# Fitting a minibinder to a strand of lumazine synthase

We start with a 75-residue minibinder that lays its second strand alongside a strand of the target, 6,7-dimethyl-8-ribityllumazine synthase from Verrucomicrobiota. Every structure and every effect on binding here comes from computation, not experiment.

Our target: MSTAIPSRPRQIGARRSFAIVASEYNSEYVSGLVDHARRELEAISPSFNISTYEVPGAFEIPLIVQEVASRGNVDAIIALGVIIEGETQHAALIAKTVTHSLQQVSLAQRLPVIHEVLLVKNEEQARARCLDEEINRGTEAARCAARMVQTMSTLRNVR

Our starting binder: DNPNEEKYYVAYLDAKMLDGRVKDVRVGTLIEAYSEADARAKFEKIKDEVIKDIENDVDAKVKTYTVRIKKSDLN

Modelled complex:
């Protein structure tokens, strides 16, 4: 065996690299998203590599996503952040700008960018989406990322 | 279970980076070994290569790291 991976079938033959770009603001909730996303990626496959990047706030996420995407050495990027409506009168504008920018990066780089930069009404909603062990947006982000990586791989090889 | 048969283990290396641009990197390495202790010994032989690959991938130096060994059923 010339590789460190045995020849047994399943996901072990497909090494995939994921980058998480997470805002530091609202760290209690964002760390919940990050922890759940990392746990789920690890549970899906031991061959998944995970790099985690931190930025000050949600508005800074798209620039770092663009930088990471342009390197060409990851298979998907997961953007994680939390914006609580009462924190700034510009919450909806920030969320819309981030959403648009992330989609532009994904299309320009032809790379899956999973968007879970959440706009929530209050801390109760943040807890429900970021800290719940049963239904968690971090877990959903990981599943979506893994699914999109597989979809992209299939599309590119089927031609 | 069977001491005469190698099992699958995963060595998870969790690295904290010296450069604040990258907070951390987690890499899983699949290892065939007779036991957790055997898997850890085998991983130690390639650990420097794993660290070098991490540093090249993110263009940053590893500050500290930890290693976890976990038995795998390959699902």
């Amino acid at each position: 065996m010339s590789t460190a991976i045995p020849s047994r079938p399943r996901q072990i033959g497909a090494r995939r690299s994921f980058a998480i770009v997470a805002s530091e603001y609202n760290s209690e909730y964002v760390s919940g998203l990050v922890d759940h996303a990392r746990r789920e990626l690890e549970a899906i496959s031991p061959s998944f590599n995970i790099s985690t990047y931190e930025v000050p706030g949600a508005f800074e996420i798209p620039l770092i996503v663009q930088e990471v995407a342009s390197r060409g050495n990851v298979d998907a990027i997961i953007a994680l952040g939390v914006i609580i409506e009462g924190e700034t009168q510009h919450a909806a504008l920030i969320a819309k700008t981030v959403t648009h920018s992330l989609q532009q990066v994904s299309l320009a780089q032809r790379l899956p960018v999973i968007h879970e930069v959440l706009l929530v009404k209050n801390e109760e909603q943040a807890r429900a989406r970021c800290l719940d062990e049963e239904i968690n947006r971090g877990t959903e982000a990981a599943r979506c990322a893994a699914r999109m990586v597989q979809t992209m791989s299939t599309l590119r090889n089927v031609r | 279970d069977n001491p005469n048969e190698e099992k699958y283990y995963v060595a998870y290396l969790d690295a904290k980076m010296l450069d604040g641009r990258v907070k951390d990197v987690r890499v899983g390495t699949l290892i065939e070994a007779y036991s957790e202790a055997d898997a850890r010994a085998k991983f130690e032989k390639i650990k420097d290569e794993v660290i070098k690959d991490i540093e090249n991938d993110v263009d940053a130096k590893v500050k500290t790291y930890t290693v976890r060994i976990k038995k795998s059923d390959l699902n």

Binder residues 23, 24 and 26 make backbone hydrogen bonds with the target's Thr52 and Ile50. Around that seam, the binder's Asp14 and Asp24 form salt bridges with target Arg38, its Arg26 and Arg68 with target Glu42, and its Lys23 with target Glu54. Each round swaps binder residues in the running best, initially this design.

## Round 1

We put leucine in place of Lys16 and Met17, neither in steady contact, and tyrosine in place of Arg26, which touches target Glu42 and Ile50.

If tested, this should come out far behind the running best. No reliable pose emerges, so we cannot blame any one swap.

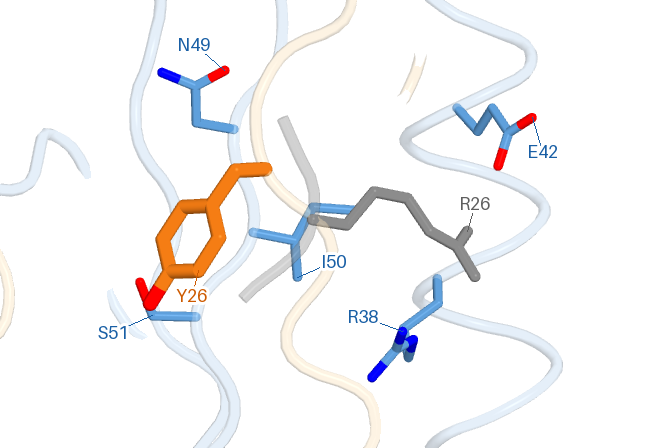
Tyrosine in place of Arg26, overlaid on the earlier pose near target Arg38, Glu42 and Ile50, with the old side chain gray, the new orange and target residues blue. These views use one predicted model apiece and draw its polar contacts as dashes; only those that persist from model to model count as bonds in the text.

## Round 2

Again we try tyrosine in place of Arg26, Glu42's salt-bridge partner, now with lysine in place of Glu49, which has no steady contact.

We flag this as probably looser than the running best. The tyrosine hydrogen-bonds to target Glu42 and rests against Arg38 and Ile50. Losing the salt bridge may outweigh that, especially as binder Tyr12 also leaves target Pro46, and binder Leu30 leaves target Ile12.

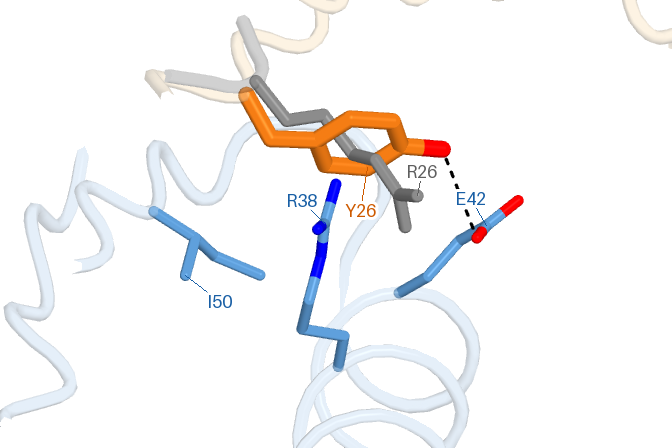
Tyrosine in place of Arg26, with target Arg38, Glu42 and Ile50.

## Round 3

Next comes phenylalanine in place of Tyr12, which leans on target Glu42 and Pro46. With it go leucine in place of the non-contacting Met17 and tyrosine in place of Arg26.

This variant is a drop, predicted to bind far worse. Without a trustworthy pose, the cause stays open.

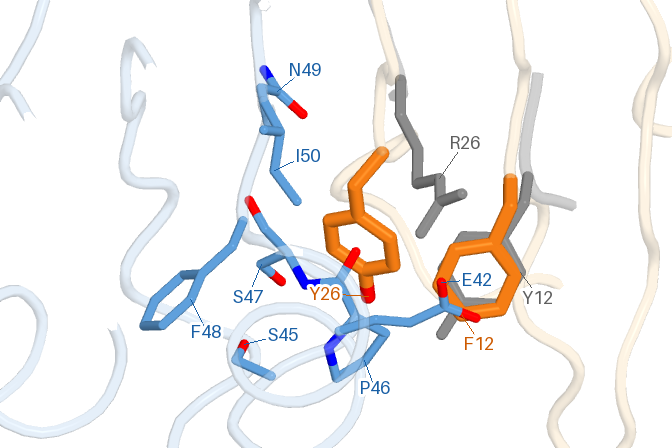
Phenylalanine at 12 and tyrosine at 26, overlaid on the earlier pose near target Glu42, Pro46 and Ile50.

## Round 4

We put phenylalanine in place of Val10 and arginine in place of Tyr12; both originals touch target Pro46. We add tyrosine in place of Val22, which meets target Tyr53.

In simulations, this is predicted to bind far less favorably than the running best, with no dependable pose. Larger side chains may crowd the spots the valines occupy.

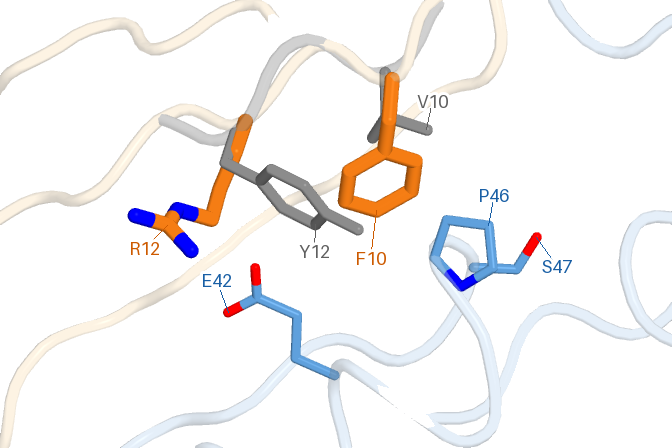
Phenylalanine at 10 and arginine at 12, overlaid on the earlier pose near target Glu42, Pro46 and Ser47.

## Round 5

Now we try histidine in place of Val22, asparagine in place of Lys23 and tyrosine in place of Asp24. The originals contact target Tyr53, Glu54 and Arg38, respectively.

These swaps render the modelled binder far less sticky. Its placement is uncertain, but removing the charges behind neighboring salt bridges is plausibly costly.

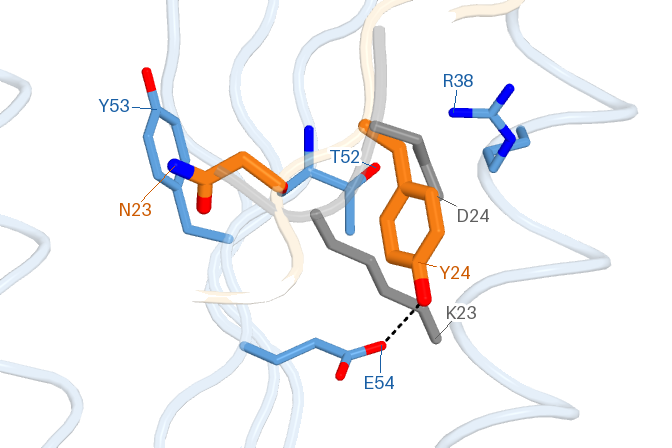
Asparagine at 23 and tyrosine at 24, with target Arg38, Thr52 and Glu54.

## Round 6

We put glutamine in place of Arg26, which pairs with target Glu42 but sits near the like-charged Arg38. We add glutamate in place of Tyr8, which grazes target Arg8, and asparagine in place of Asp57, hydrogen-bonded to target Asn73.

If tested, this should come out ahead, so it becomes the running best. The pose shifts and binder Asp14 loses its salt bridge. Glu8 grazes target Arg10, and Asn57 keeps the bond to Asn73. Gln26 hydrogen-bonds to Glu42 without bringing positive charge near Arg38, a plausible advantage.

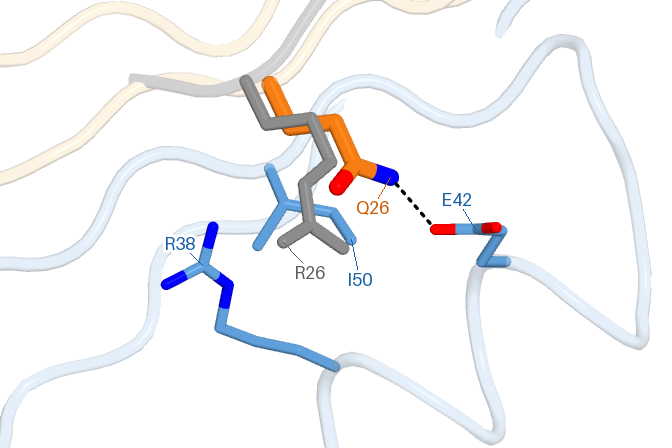
Glutamine in place of Arg26, with target Arg38, Glu42 and Ile50.

## Round 7

We try phenylalanine in place of Tyr12 and tyrosine in place of Gln26, both contacts of target Glu42, plus glutamine in place of the non-contacting Asn75.

We flag this as probably much looser than the running best. The model finds no convincing arrangement to explain why.

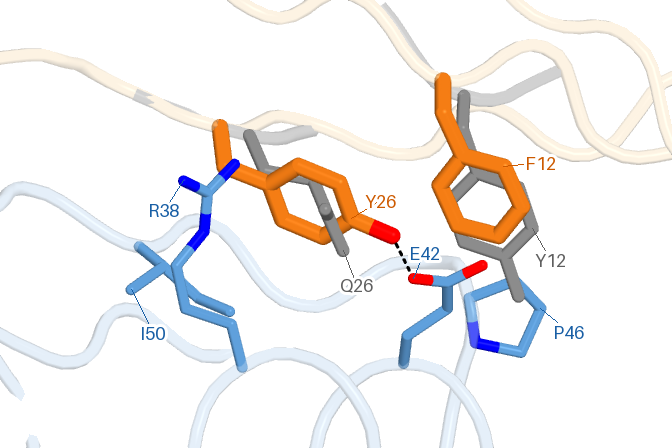
Phenylalanine at 12 and tyrosine at 26, with target Arg38, Glu42, Pro46 and Ile50.

## Round 8

Here we have arginine in place of Glu8, leucine in place of Asp24 and glutamate in place of Asn57. The originals meet target Arg10, Arg38 and Asn73, respectively.

Another drop: predicted binding is far worse. The new arginine sits near target Arg10, Leu24 cannot form a salt bridge, and Glu57 touches Asn73 without the hydrogen bond. Binder Lys23 also loses its bridge to target Glu54. Poorer charge matching is a likely culprit.

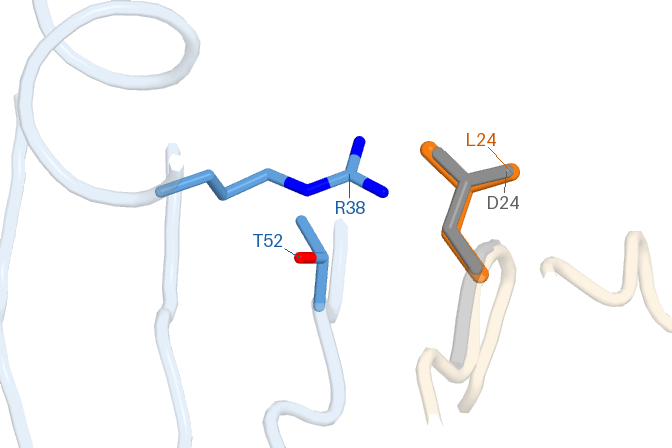
Leucine in place of Asp24, with target Arg38 and Thr52.

## Round 9

We put serine in place of Leu30, which rests on target Pro46. Glutamine in place of Glu49 and threonine in place of Val50 change positions without steady contacts.

This variant is predicted to bind less favorably than the running best. Ser30 hydrogen-bonds to target Ser47, which may not repay the lost hydrophobic contact.

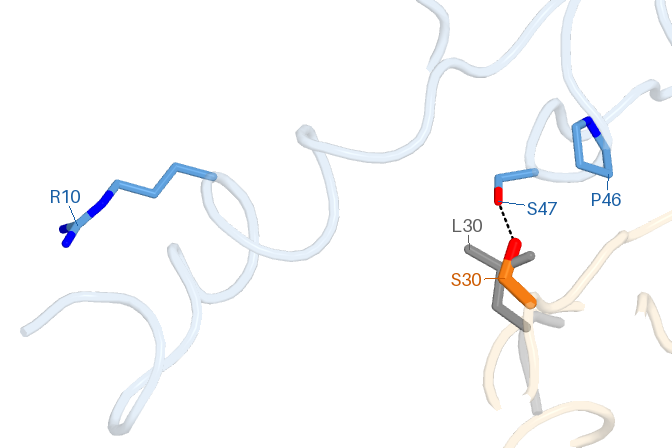
Serine in place of Leu30, with target Arg10, Pro46 and Ser47.

## Round 10

We try glutamate in place of Asp24, the partner of target Arg38. Leucine in place of Lys42 and phenylalanine in place of Val50 alter non-contacting helix positions.

These swaps make the binder far less sticky in the prediction. Glu24 keeps the salt bridge, but binder Gly28 loses its hydrogen bond to target Arg15. The contacts hardly explain so large a fall.

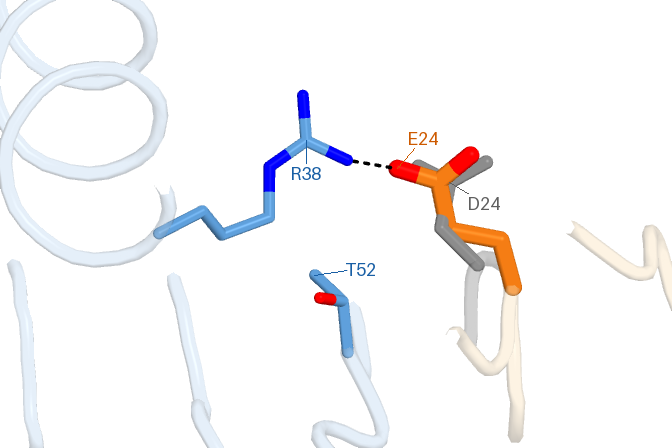
Glutamate in place of Asp24, with target Arg38 and Thr52.

## Round 11

We restore tyrosine in place of Glu8, which brushes target Arg10, and aspartate in place of Asn57, bonded to target Asn73.

If tested, this should come out ahead, and we carry it forward. Asp57 keeps the bond and Tyr8 makes no steady contact. Binder Leu74 regains target Ile12 while binder Leu30 leaves Pro46, so the reason is unclear. Only Gln26 now differs from the start, which credits it with the net predicted gain.

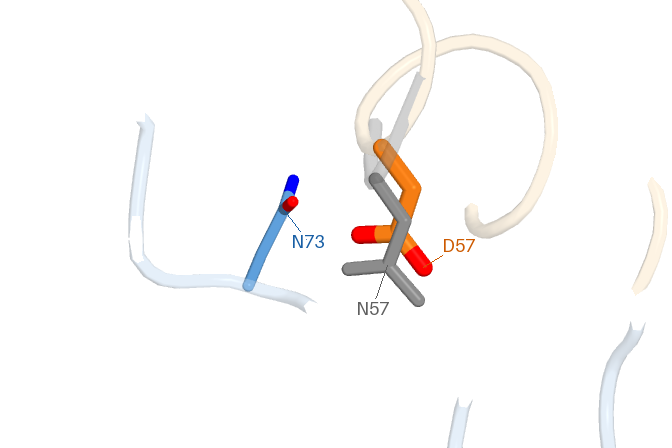
Aspartate in place of Asn57, with target Asn73.

## Round 12

We put phenylalanine in place of Tyr12, against target Glu42 and Pro46, and leucine in place of Asp14, now only grazing target Arg38.

We flag this as probably indistinguishable from the running best, which stays. Phe12 keeps the same neighbors and Leu14 makes no steady contact, suggesting that the old hydroxyl and carboxylate add little here.

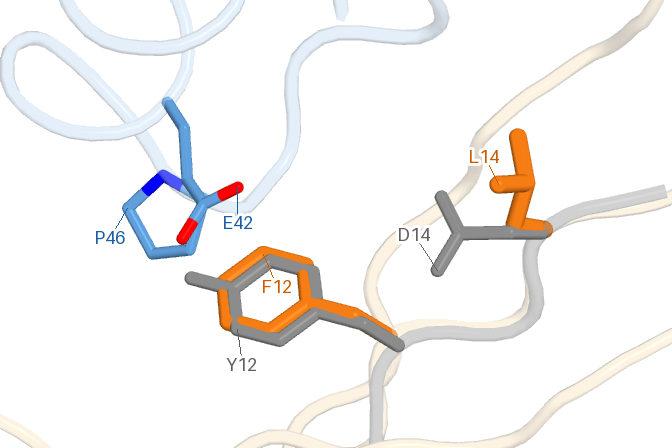
Phenylalanine at 12 and leucine at 14, with the old binder overlaid on the new pose near target Glu42 and Pro46.

## Round 13

We try leucine in place of the non-contacting Met17, with tyrosine in place of Gln26, which hydrogen-bonds to target Glu42.

We drop this variant, predicted to bind far worse. No credible pose appears, as in every variant with Leu17, but all of those also carry Tyr26.

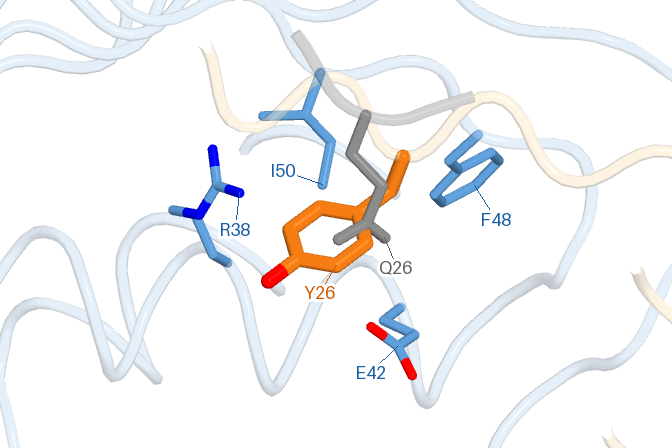
Tyrosine in place of Gln26, overlaid on the earlier pose near target Arg38, Glu42, Phe48 and Ile50.

## Round 14

We put leucine in place of Val27, which touches target Asn49, and glutamate in place of Asp73, which has no steady partner.

From simulations of the complex, this is expected to bind far less favorably than the running best. Leu27 still touches Asn49, so the contacts offer no explanation. Valine's branched shape generally suits strands, which may matter.

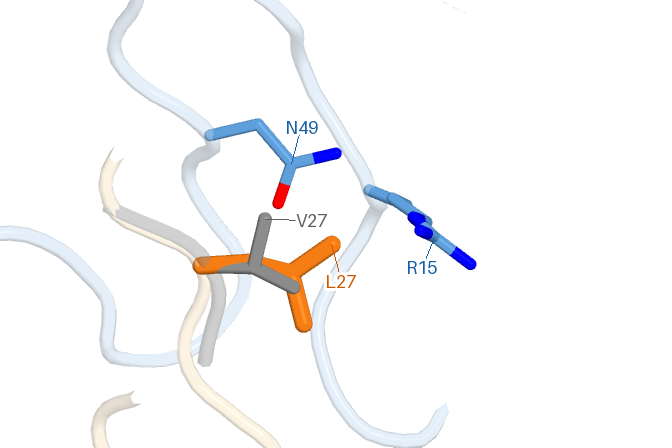
Leucine in place of Val27, with target Arg15 and Asn49.

## Round 15

We combine phenylalanine in place of Tyr12, leucine in place of Asp14 and tyrosine in place of Gln26. The old residues 12 and 26 contact target Glu42, while 14 grazes Arg38.

This renders the modelled binder stickier, giving a new running best. Both rings reach target Phe48, Tyr26 hydrogen-bonds to Glu42, and binder Gly28 gains a backbone bond with Phe48, extending the strand pairing.

Only Tyr26 separates this from round 12, so it earns the credit in this setting. Every earlier Tyr26 variant retained Asp14, suggesting that the ring needs leucine there, though no variant tests that alone.

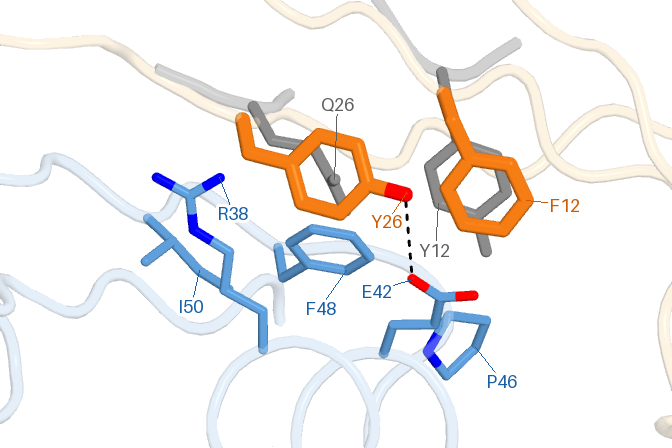
Phenylalanine at 12 and tyrosine at 26, with target Glu42, Phe48 and Ile50.

## Round 16

We try alanine in place of Leu14, which grazes target Arg38, and tyrosine in place of Leu74, against target Pro46. We add asparagine in place of Gly28, whose backbone bonds to target Arg15 and Phe48.

If tested, this should come out far behind the running best. No reliable pose forms. A side chain at 28 might obstruct the pairing, but the other swaps could also be responsible.

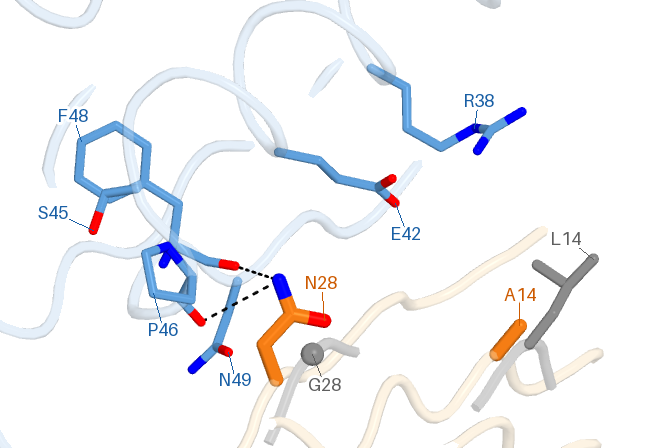
Alanine at 14 and asparagine at 28, with target Arg38, Glu42, Pro46 and Phe48.

## What this target wants

The best design comes from round 15, with Phe12, Leu14 and Tyr26, and is predicted to bind far better than the start.

Its sequence: DNPNEEKYYVAFLLAKMLDGRVKDVYVGTLIEAYSEADARAKFEKIKDEVIKDIENDVDAKVKTYTVRIKKSDLN

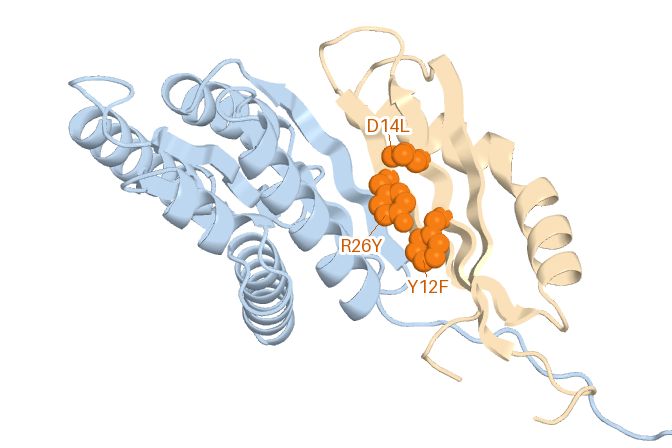
The final complex, target pale blue and binder pale orange, with side chains that differ from the start as orange spheres.

The predictions favor a binder strand paired along the target's Phe48 to Thr52, retaining valines at 22, 25 and 27 and glycine at 28. They favor a neutral hydrogen-bonding side chain at binder position 26, facing target Glu42: glutamine, or tyrosine when Phe12 and Leu14 accompany it. Those rings meet target Phe48, while binder leucines 30 and 74 cover target Pro46.

The favored design also matches charges, setting its Lys23 against target Glu54, Asp24 against Arg38, Glu32 against Arg10, and Arg68 against Glu42.

The predictions argue against positive charge beside the target's arginines and against tyrosine at 26 without its companions. More tentatively, since these swaps came in groups, they disfavor replacing Asp24, enlarging residues 22, 27 or 28, and making residue 30 polar.